Q: A proline in a loop, right after a glycine, marks this site on a NIPSNAP domain-containing protein from Actinomycetes.

The target is: MIYELREYVAHDHTTDRVHDRFQKATIPLFERHGLELMGFWVDAGDPRRIVYLLRFEDEQAQRRAWEGFQKDPEWKDAKQTSETDGPIVAEMSSRNLLEVPYWPSSDTGGTR

The starting minibinder is: SDELSEEEKALMREIAEEVVRLYLKEQGLPVDPKRVAAYKATLLRNLRNPSKQNLAEMFDLDSPDQVIAFLRKAYKEYLEEQAKKR

Predicted starting complex, target first:
């Protein structure tokens, strides 16, 4: 398993458009292309900052899922439509994360 | 492999306007000064800690593997434009 922690920061005036695109296009397309969404949040101290966590079987699955998503004409159309007046995402970032062996507890006989 | 080299980052920053112009042209979007400035500002902000995945997403490329080819194409057009000004 590999996890990807992503952040999108909207401009002051584009936050609602970023959320709308996620709700109507991005999240459904994640499901279509095998980007498993583990959590989706707004930063408690910054309402422009969206934080979300993806899970993949491995790096190969991660590459295939993103490639399928990026090639999808529905995504390309949703992105262009949302950005009719210019870019709506001011900043984006991601980090790959690996599980540690001690959490969550092993299902082969974990101790609690 | 998902990171750009320091040389690639420096080049993309140097020719950021041409990179954005190429993106807009290939998407069939207007290449007007206001739109160019907005996308250039976003690109420069994101070049502080870039990834090929995020840049591919920004430029509507099919995969991160296309980012360097896209940069090279923009650089070729930049050089052609500089040659016309001489």
């Amino acid at each position: 398993m590999i996890y990807e922690l992503r952040e999108y920061v909207a401009h002051d005036h584009t936050t609602d458009r970023v959320h709308d695109r996620f709700q109507k296009a991005t999240i459904p397309l994640f499901e279509r292309h095998g980007l498993e969404l583990m959590g989706f949040w707004v930063d408690a101290g910054d309402p422009r900052r969206i934080v979300y966590l993806l899970r993949f079987e491995d790096e190969q699955a991660q590459r295939r899922a993103w490639e399928g998503f990026q090639k999808d004409p529905e995504w390309k159309d949703a992105k262009q439509t949302s950005e009719t007046d210019g870019p709506i995402v001011a900043e984006m970032s991601s980090r790959n994360l690996l599980e540690v062996p001690y959490w969550p507890s092993s299902d082969t006989g974990g101790t609690r | 492999s998902d990171e750009l080299s320091e040389e690639e980052k420096a080049l993309m920053r140097e020719i950021a306007e041409e990179v954005v112009r190429l993106y807009l042209k290939e998407q069939g979007l207007p290449v007007d000064p206001k739109r160019v400035a907005a996308y250039k500002a976003t690109l420069l902000r994101n070049l502080r800690n870039p990834s090929k995945q995020n840049l591919a997403e920004m430029f509507d490329l099919d995969s991160p593997d296309q980012v360097i080819a896209f940069l090279r194409k923009a650089y070729k057009e930049y050089l052609e434009e500089q040659a016309k000004k001489r």

How are mutations judged?

A: Each variant is compared with the working design, the best so far. All structures and binding effects are computed by a model, not measured.

Q: What does N46F do in the binder's second helix?

A: N46 hydrogen-bonds to the backbone of target A90 and M92 and rests against E91. The variant underperforms in silico. F46 finds no stable contact and the binder shifts, probably because phenylalanine cannot replace the amide's hydrogen bonds.

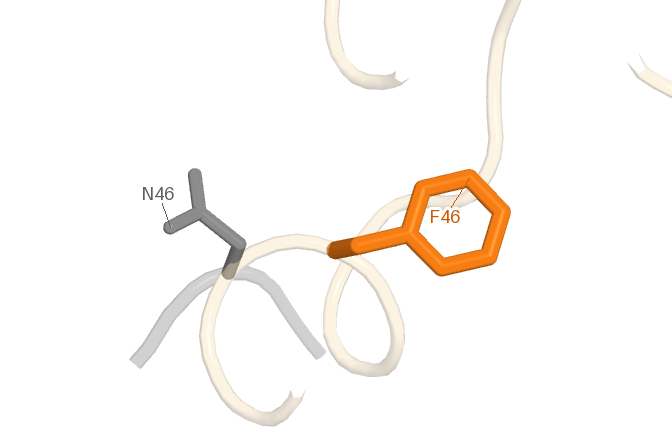
N46F, with the old binder laid onto the new pose: old side chain gray, new orange, and no target residue (blue in other close-ups) near enough to draw. In every panel, a dashed line is a polar contact in that particular model; the text goes by what most predictions agree on, which may be fewer bonds.

Q: And Y39N, in the same helix?

A: Y39 hydrogen-bonds to target E83 and lies against G86 and P87. This variant is predicted to bind worse. N39 reaches only P87, which binder A38 stops touching. Asparagine seems too small to cover the loop.

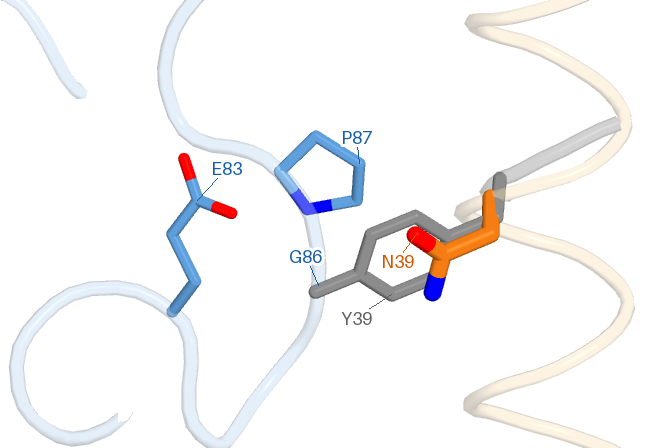
Y39N with target E83, G86 and P87.

Q: What about R35H with Q53M?

A: R35, in helix 2, hydrogen-bonds to the target's T84 backbone. Q53, in helix 3, leans on target W66 and hydrogen-bonds to Q70. The pair is inferior by the score. H35 keeps its bond, while M53 merely grazes target E4. Losing the glutamine's contacts may be the cost, though neither mutation is tested alone.

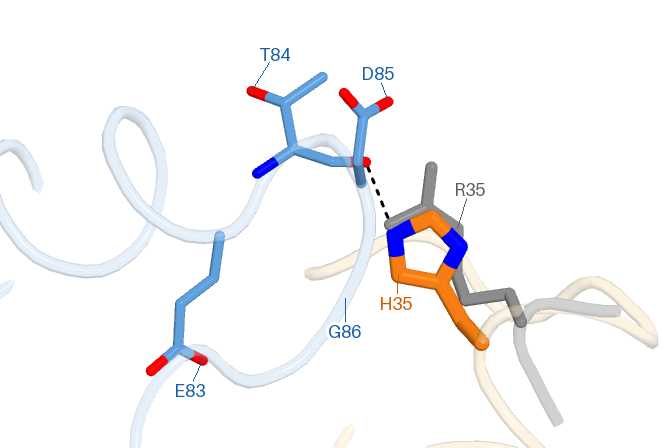
R35H with target E83, T84, D85 and G86.

Q: How does D62L fare, in the loop after helix 3?

A: D62 rests on target K71 and forms a salt bridge with K76. The variant is a poorer predicted binder. Leucine still touches K71, but the bridge goes, as does binder D60's backbone bond to K76. A negative charge apparently suits these lysines.

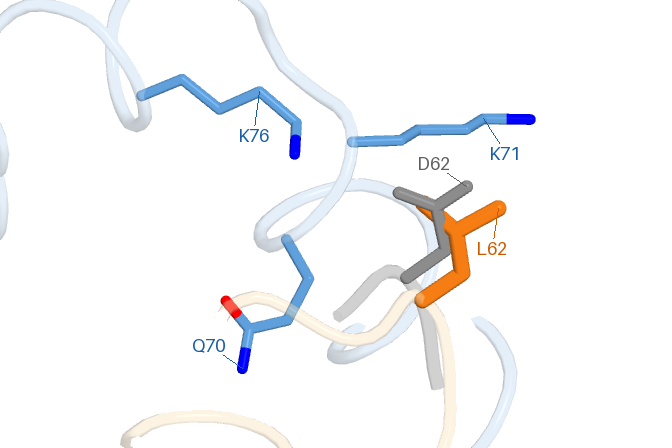
D62L with target Q70, K71 and K76.

Q: Suppose M58D comes with D62N?

A: M58, in helix 3, makes a backbone hydrogen bond with target K79, and D62 meets K71 and K76. This variant is far less likely to bind, by the model, which cannot place it reliably. Neutralizing position 62 and charging position 58 could both contribute.

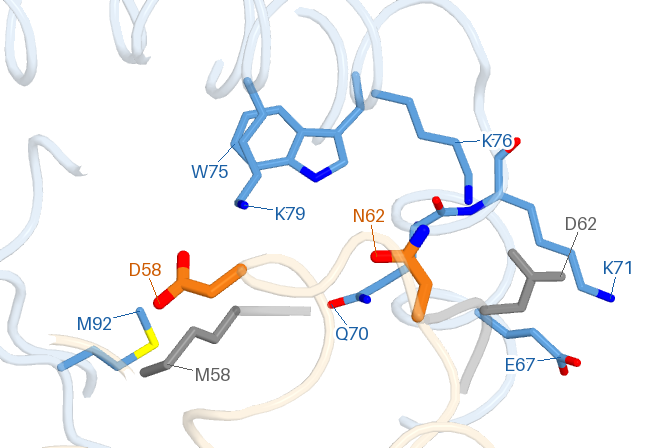
M58D and D62N laid onto the earlier pose, with target E67, Q70, K71, W75, K76, K79 and M92.

Q: What happens with S63W?

A: S63, in the same binder loop, sits against target E67. Predicted binding is worse. Tryptophan still touches E67, but binder Q53 comes away from target W66, so the bulk may disturb nearby packing.

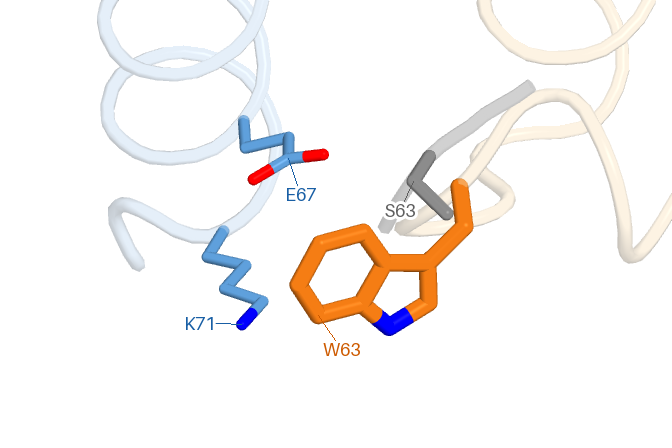
S63W with target E67 and K71.

Q: And Y39W together with N54L?

A: Y39 contacts target E83, G86 and P87. N54, in helix 3, hydrogen-bonds to target R6 and touches M92. The variant is about level by the score, so the starting sequence remains the working design. W39 covers the same loop and bonds to the E83 backbone, while L54 meets target E91 and M92. The binder shifts and its N46 loses its backbone partners, so gains and losses may cancel.

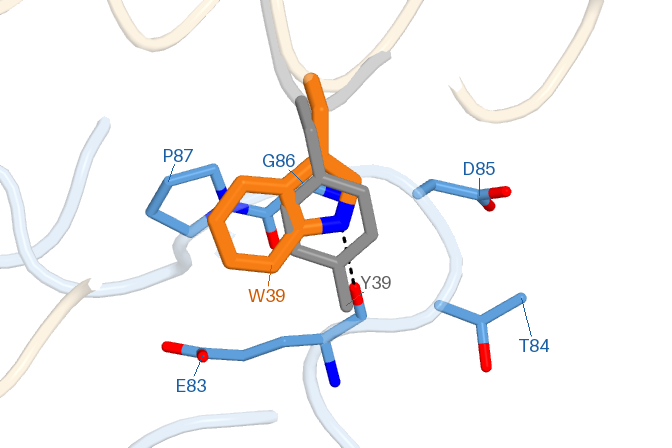
Y39W, with the old binder laid onto the new pose, beside target E83, T84, D85, G86 and P87.

Q: What of Y39E with L61A?

A: Y39 spans target E83, G86 and P87, and the loop residue L61 has a backbone hydrogen bond with target Q70. Together the mutations underperform in silico. A61 preserves that bond, whereas E39 touches only P87. Losing the ring and putting an acid near E83 are plausible causes, but L61A may share the blame.

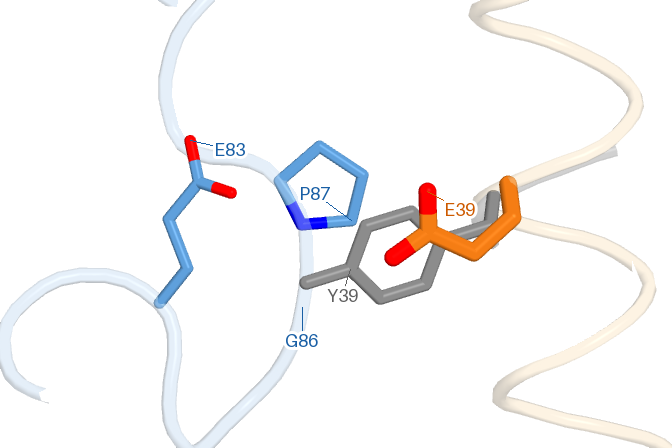
Y39E with target E83, G86 and P87.

Q: How about Q53N with M58E?

A: Q53 engages target W66 and Q70, and M58 bonds with target K79. The pair is predicted to bind far worse, and no dependable pose emerges. Asparagine may be too short, or position 58 may tolerate acids poorly. The effects cannot be separated.

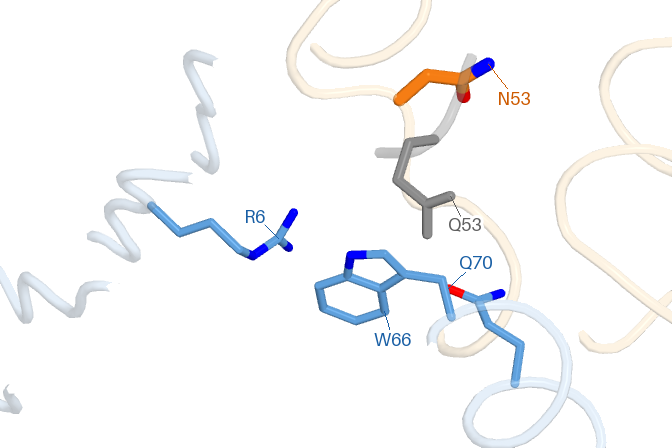
Q53N laid onto the earlier pose, with target R6, W66 and Q70.

Q: And R35Q plus N46Y?

A: Both original residues bond to target backbone, R35 at T84 and N46 at A90 and M92. The result is a much poorer predicted binder, with its placement uncertain. As with phenylalanine, a ring at 46 may fit the strand badly, though R35Q could also matter.

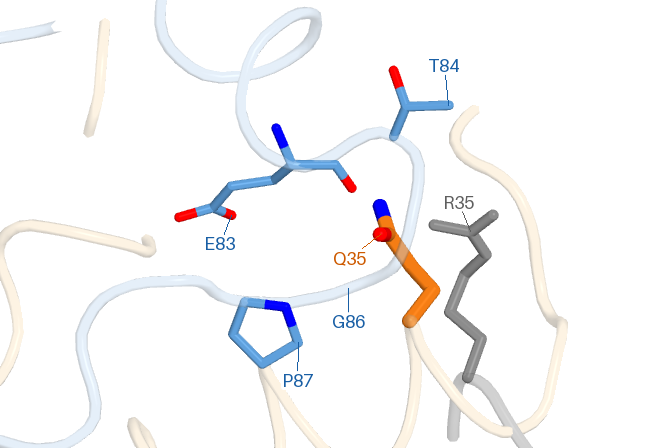
R35Q laid onto the earlier pose, with target E83, T84, G86 and P87.

Q: What does Y39S do?

A: It replaces the tyrosine lying across target E83, G86 and P87. By the model, the variant is much less likely to bind, and its position on the target is unresolved. Serine presumably leaves the loop uncovered.

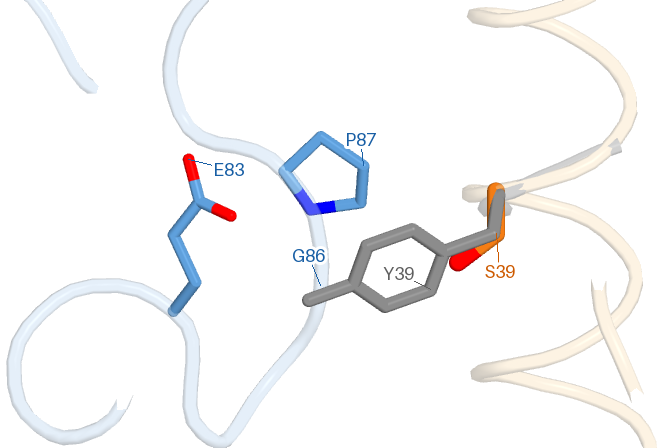
Y39S with target E83, G86 and P87.

Q: What about P33E with Y39W?

A: P33, in helix 2, has no lasting target contact, while Y39 meets target E83, G86 and P87. This variant outperforms in silico and becomes the working design. E33 makes no stable contact either. W39 lies against the same residues without the hydrogen bond, binder T42 joins in on P87, and binder D60 loses its salt bridge to target K79. The broader ring may suit the loop, but an indirect effect of P33E cannot be excluded.

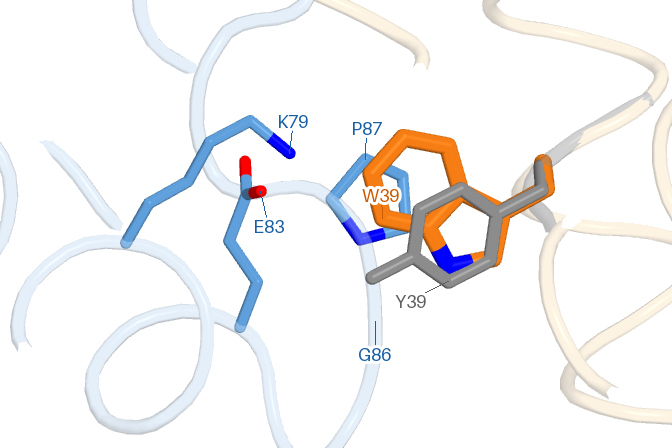
Y39W with target K79, E83, G86 and P87.

Q: And D60S, in the loop after helix 3?

A: D60 now has a backbone hydrogen bond and a salt bridge with target K76, and touches K79. The variant is predicted to bind better, so D60S is carried forward too. Serine keeps the backbone bond and hydrogen-bonds to K79, although binder L61 loses its bond to target Q70. A small hydroxyl may fit between the lysines more easily while binder D62 still supplies charge.

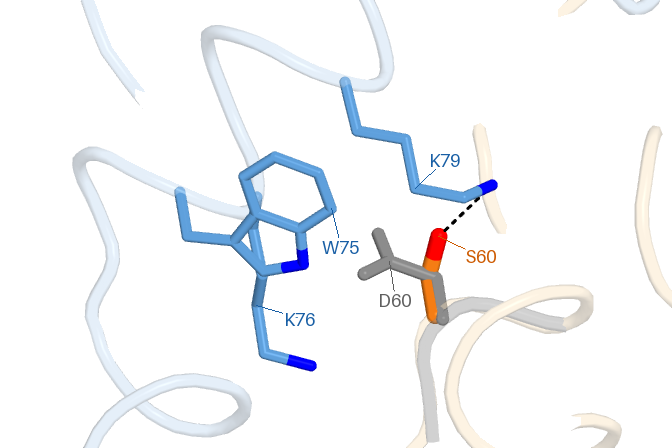
D60S with target W75, K76 and K79.

Q: How does L29M compare?

A: L29, in the loop before helix 2, only brushes target Q80, E83 and T84. Predicted binding is essentially unchanged, and the mutation is not kept. Methionine skims Q80 and E83, suggesting a peripheral position.

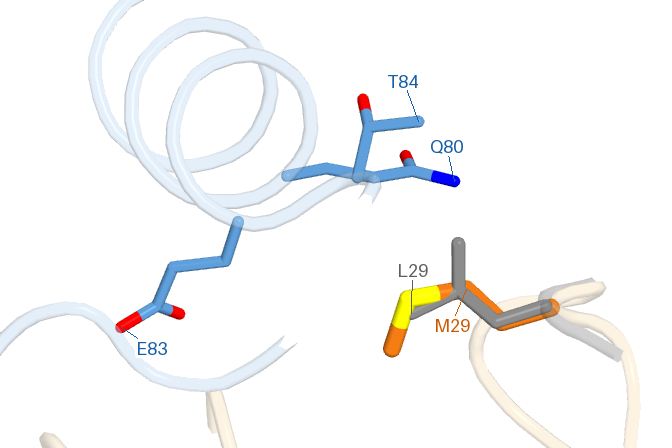
L29M with target Q80, E83 and T84.

Q: What about E14K with N54L?

A: E14, in helix 1, makes no persistent target contact, and N54 meets target R6 and M92. The variant ties with the working design in silico and is set aside. K14 also lacks a partner. L54 gives up the R6 bond but lies along target M92, S93 and S94, and binder D65 gains a salt bridge to target R63. These gains may offset the loss.

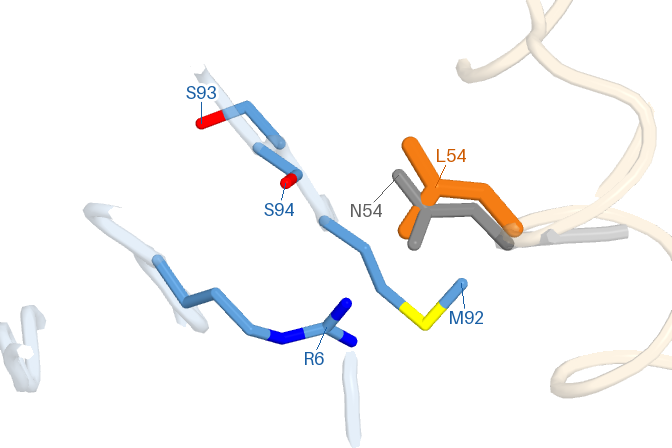
N54L with target R6, M92, S93 and S94.

Q: And N46P?

A: N46 still bonds to the backbone of target A90 and M92. The variant is far inferior by the score. Proline makes no lasting contact, cannot donate a hydrogen bond and may also distort helix 2.

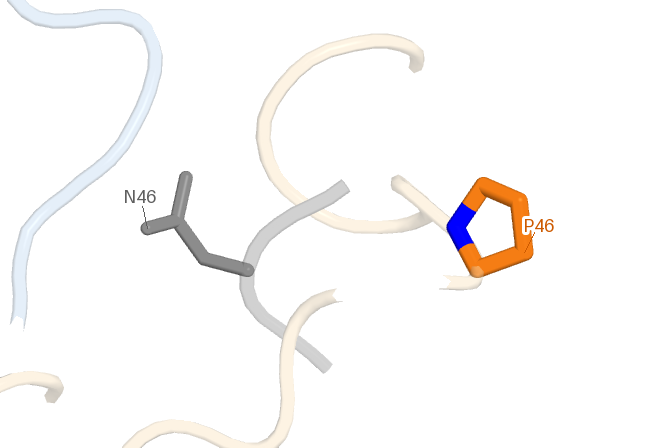
N46P, with the old binder laid onto the new pose and no target residue near enough to draw.

Q: What does Q53K with D62M do?

A: Q53 contacts target W66 and Q70, and D62 contacts K71 and K76. The pair underperforms badly in silico. K53 keeps both partners and forms a salt bridge with target E4, but sits near the positive R6. M62 touches only K71, and binder S60 loses its bond to K76. Repulsion and the missing acid may both count.

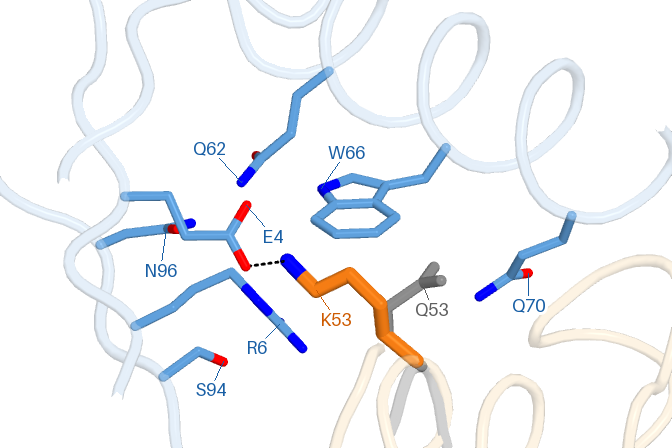
Q53K with target E4, R6, Q62, W66, Q70, S94 and N96.

Q: Which design is best overall?

A: The one carrying P33E, Y39W and D60S. It is predicted to bind far better than the start, with a confidently modelled interface.

Its sequence is: SDELSEEEKALMREIAEEVVRLYLKEQGLPVDEKRVAAWKATLLRNLRNPSKQNLAEMFSLDSPDQVIAFLRKAYKEYLEEQAKKR

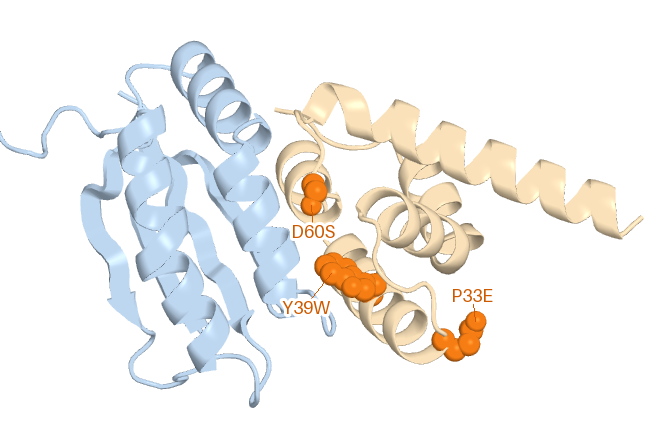
The final complex, target pale blue and binder pale orange, with changed side chains as orange spheres.

Q: What does this target want from a binder?

A: The predictions favor a large aromatic at binder position 39, over the target's G86 and P87, and asparagine at 46, bonding to the backbone of target A90 and M92. Facing the target's lysines, they favor serine at 60 and an acid at 62. Binder Q53 and M58 are worth keeping, though they are only changed in pairs. Binder R45 and E57 form salt bridges with target E91 and R6 but go untested. Position 29 accepts methionine, and 54 appears to accept leucine.

The predictions disfavor small or acidic residues at 39, rings or proline at 46, an uncharged residue at 62, tryptophan at 63 and, less certainly, an acid at 58 or a positive charge beside the target's R6.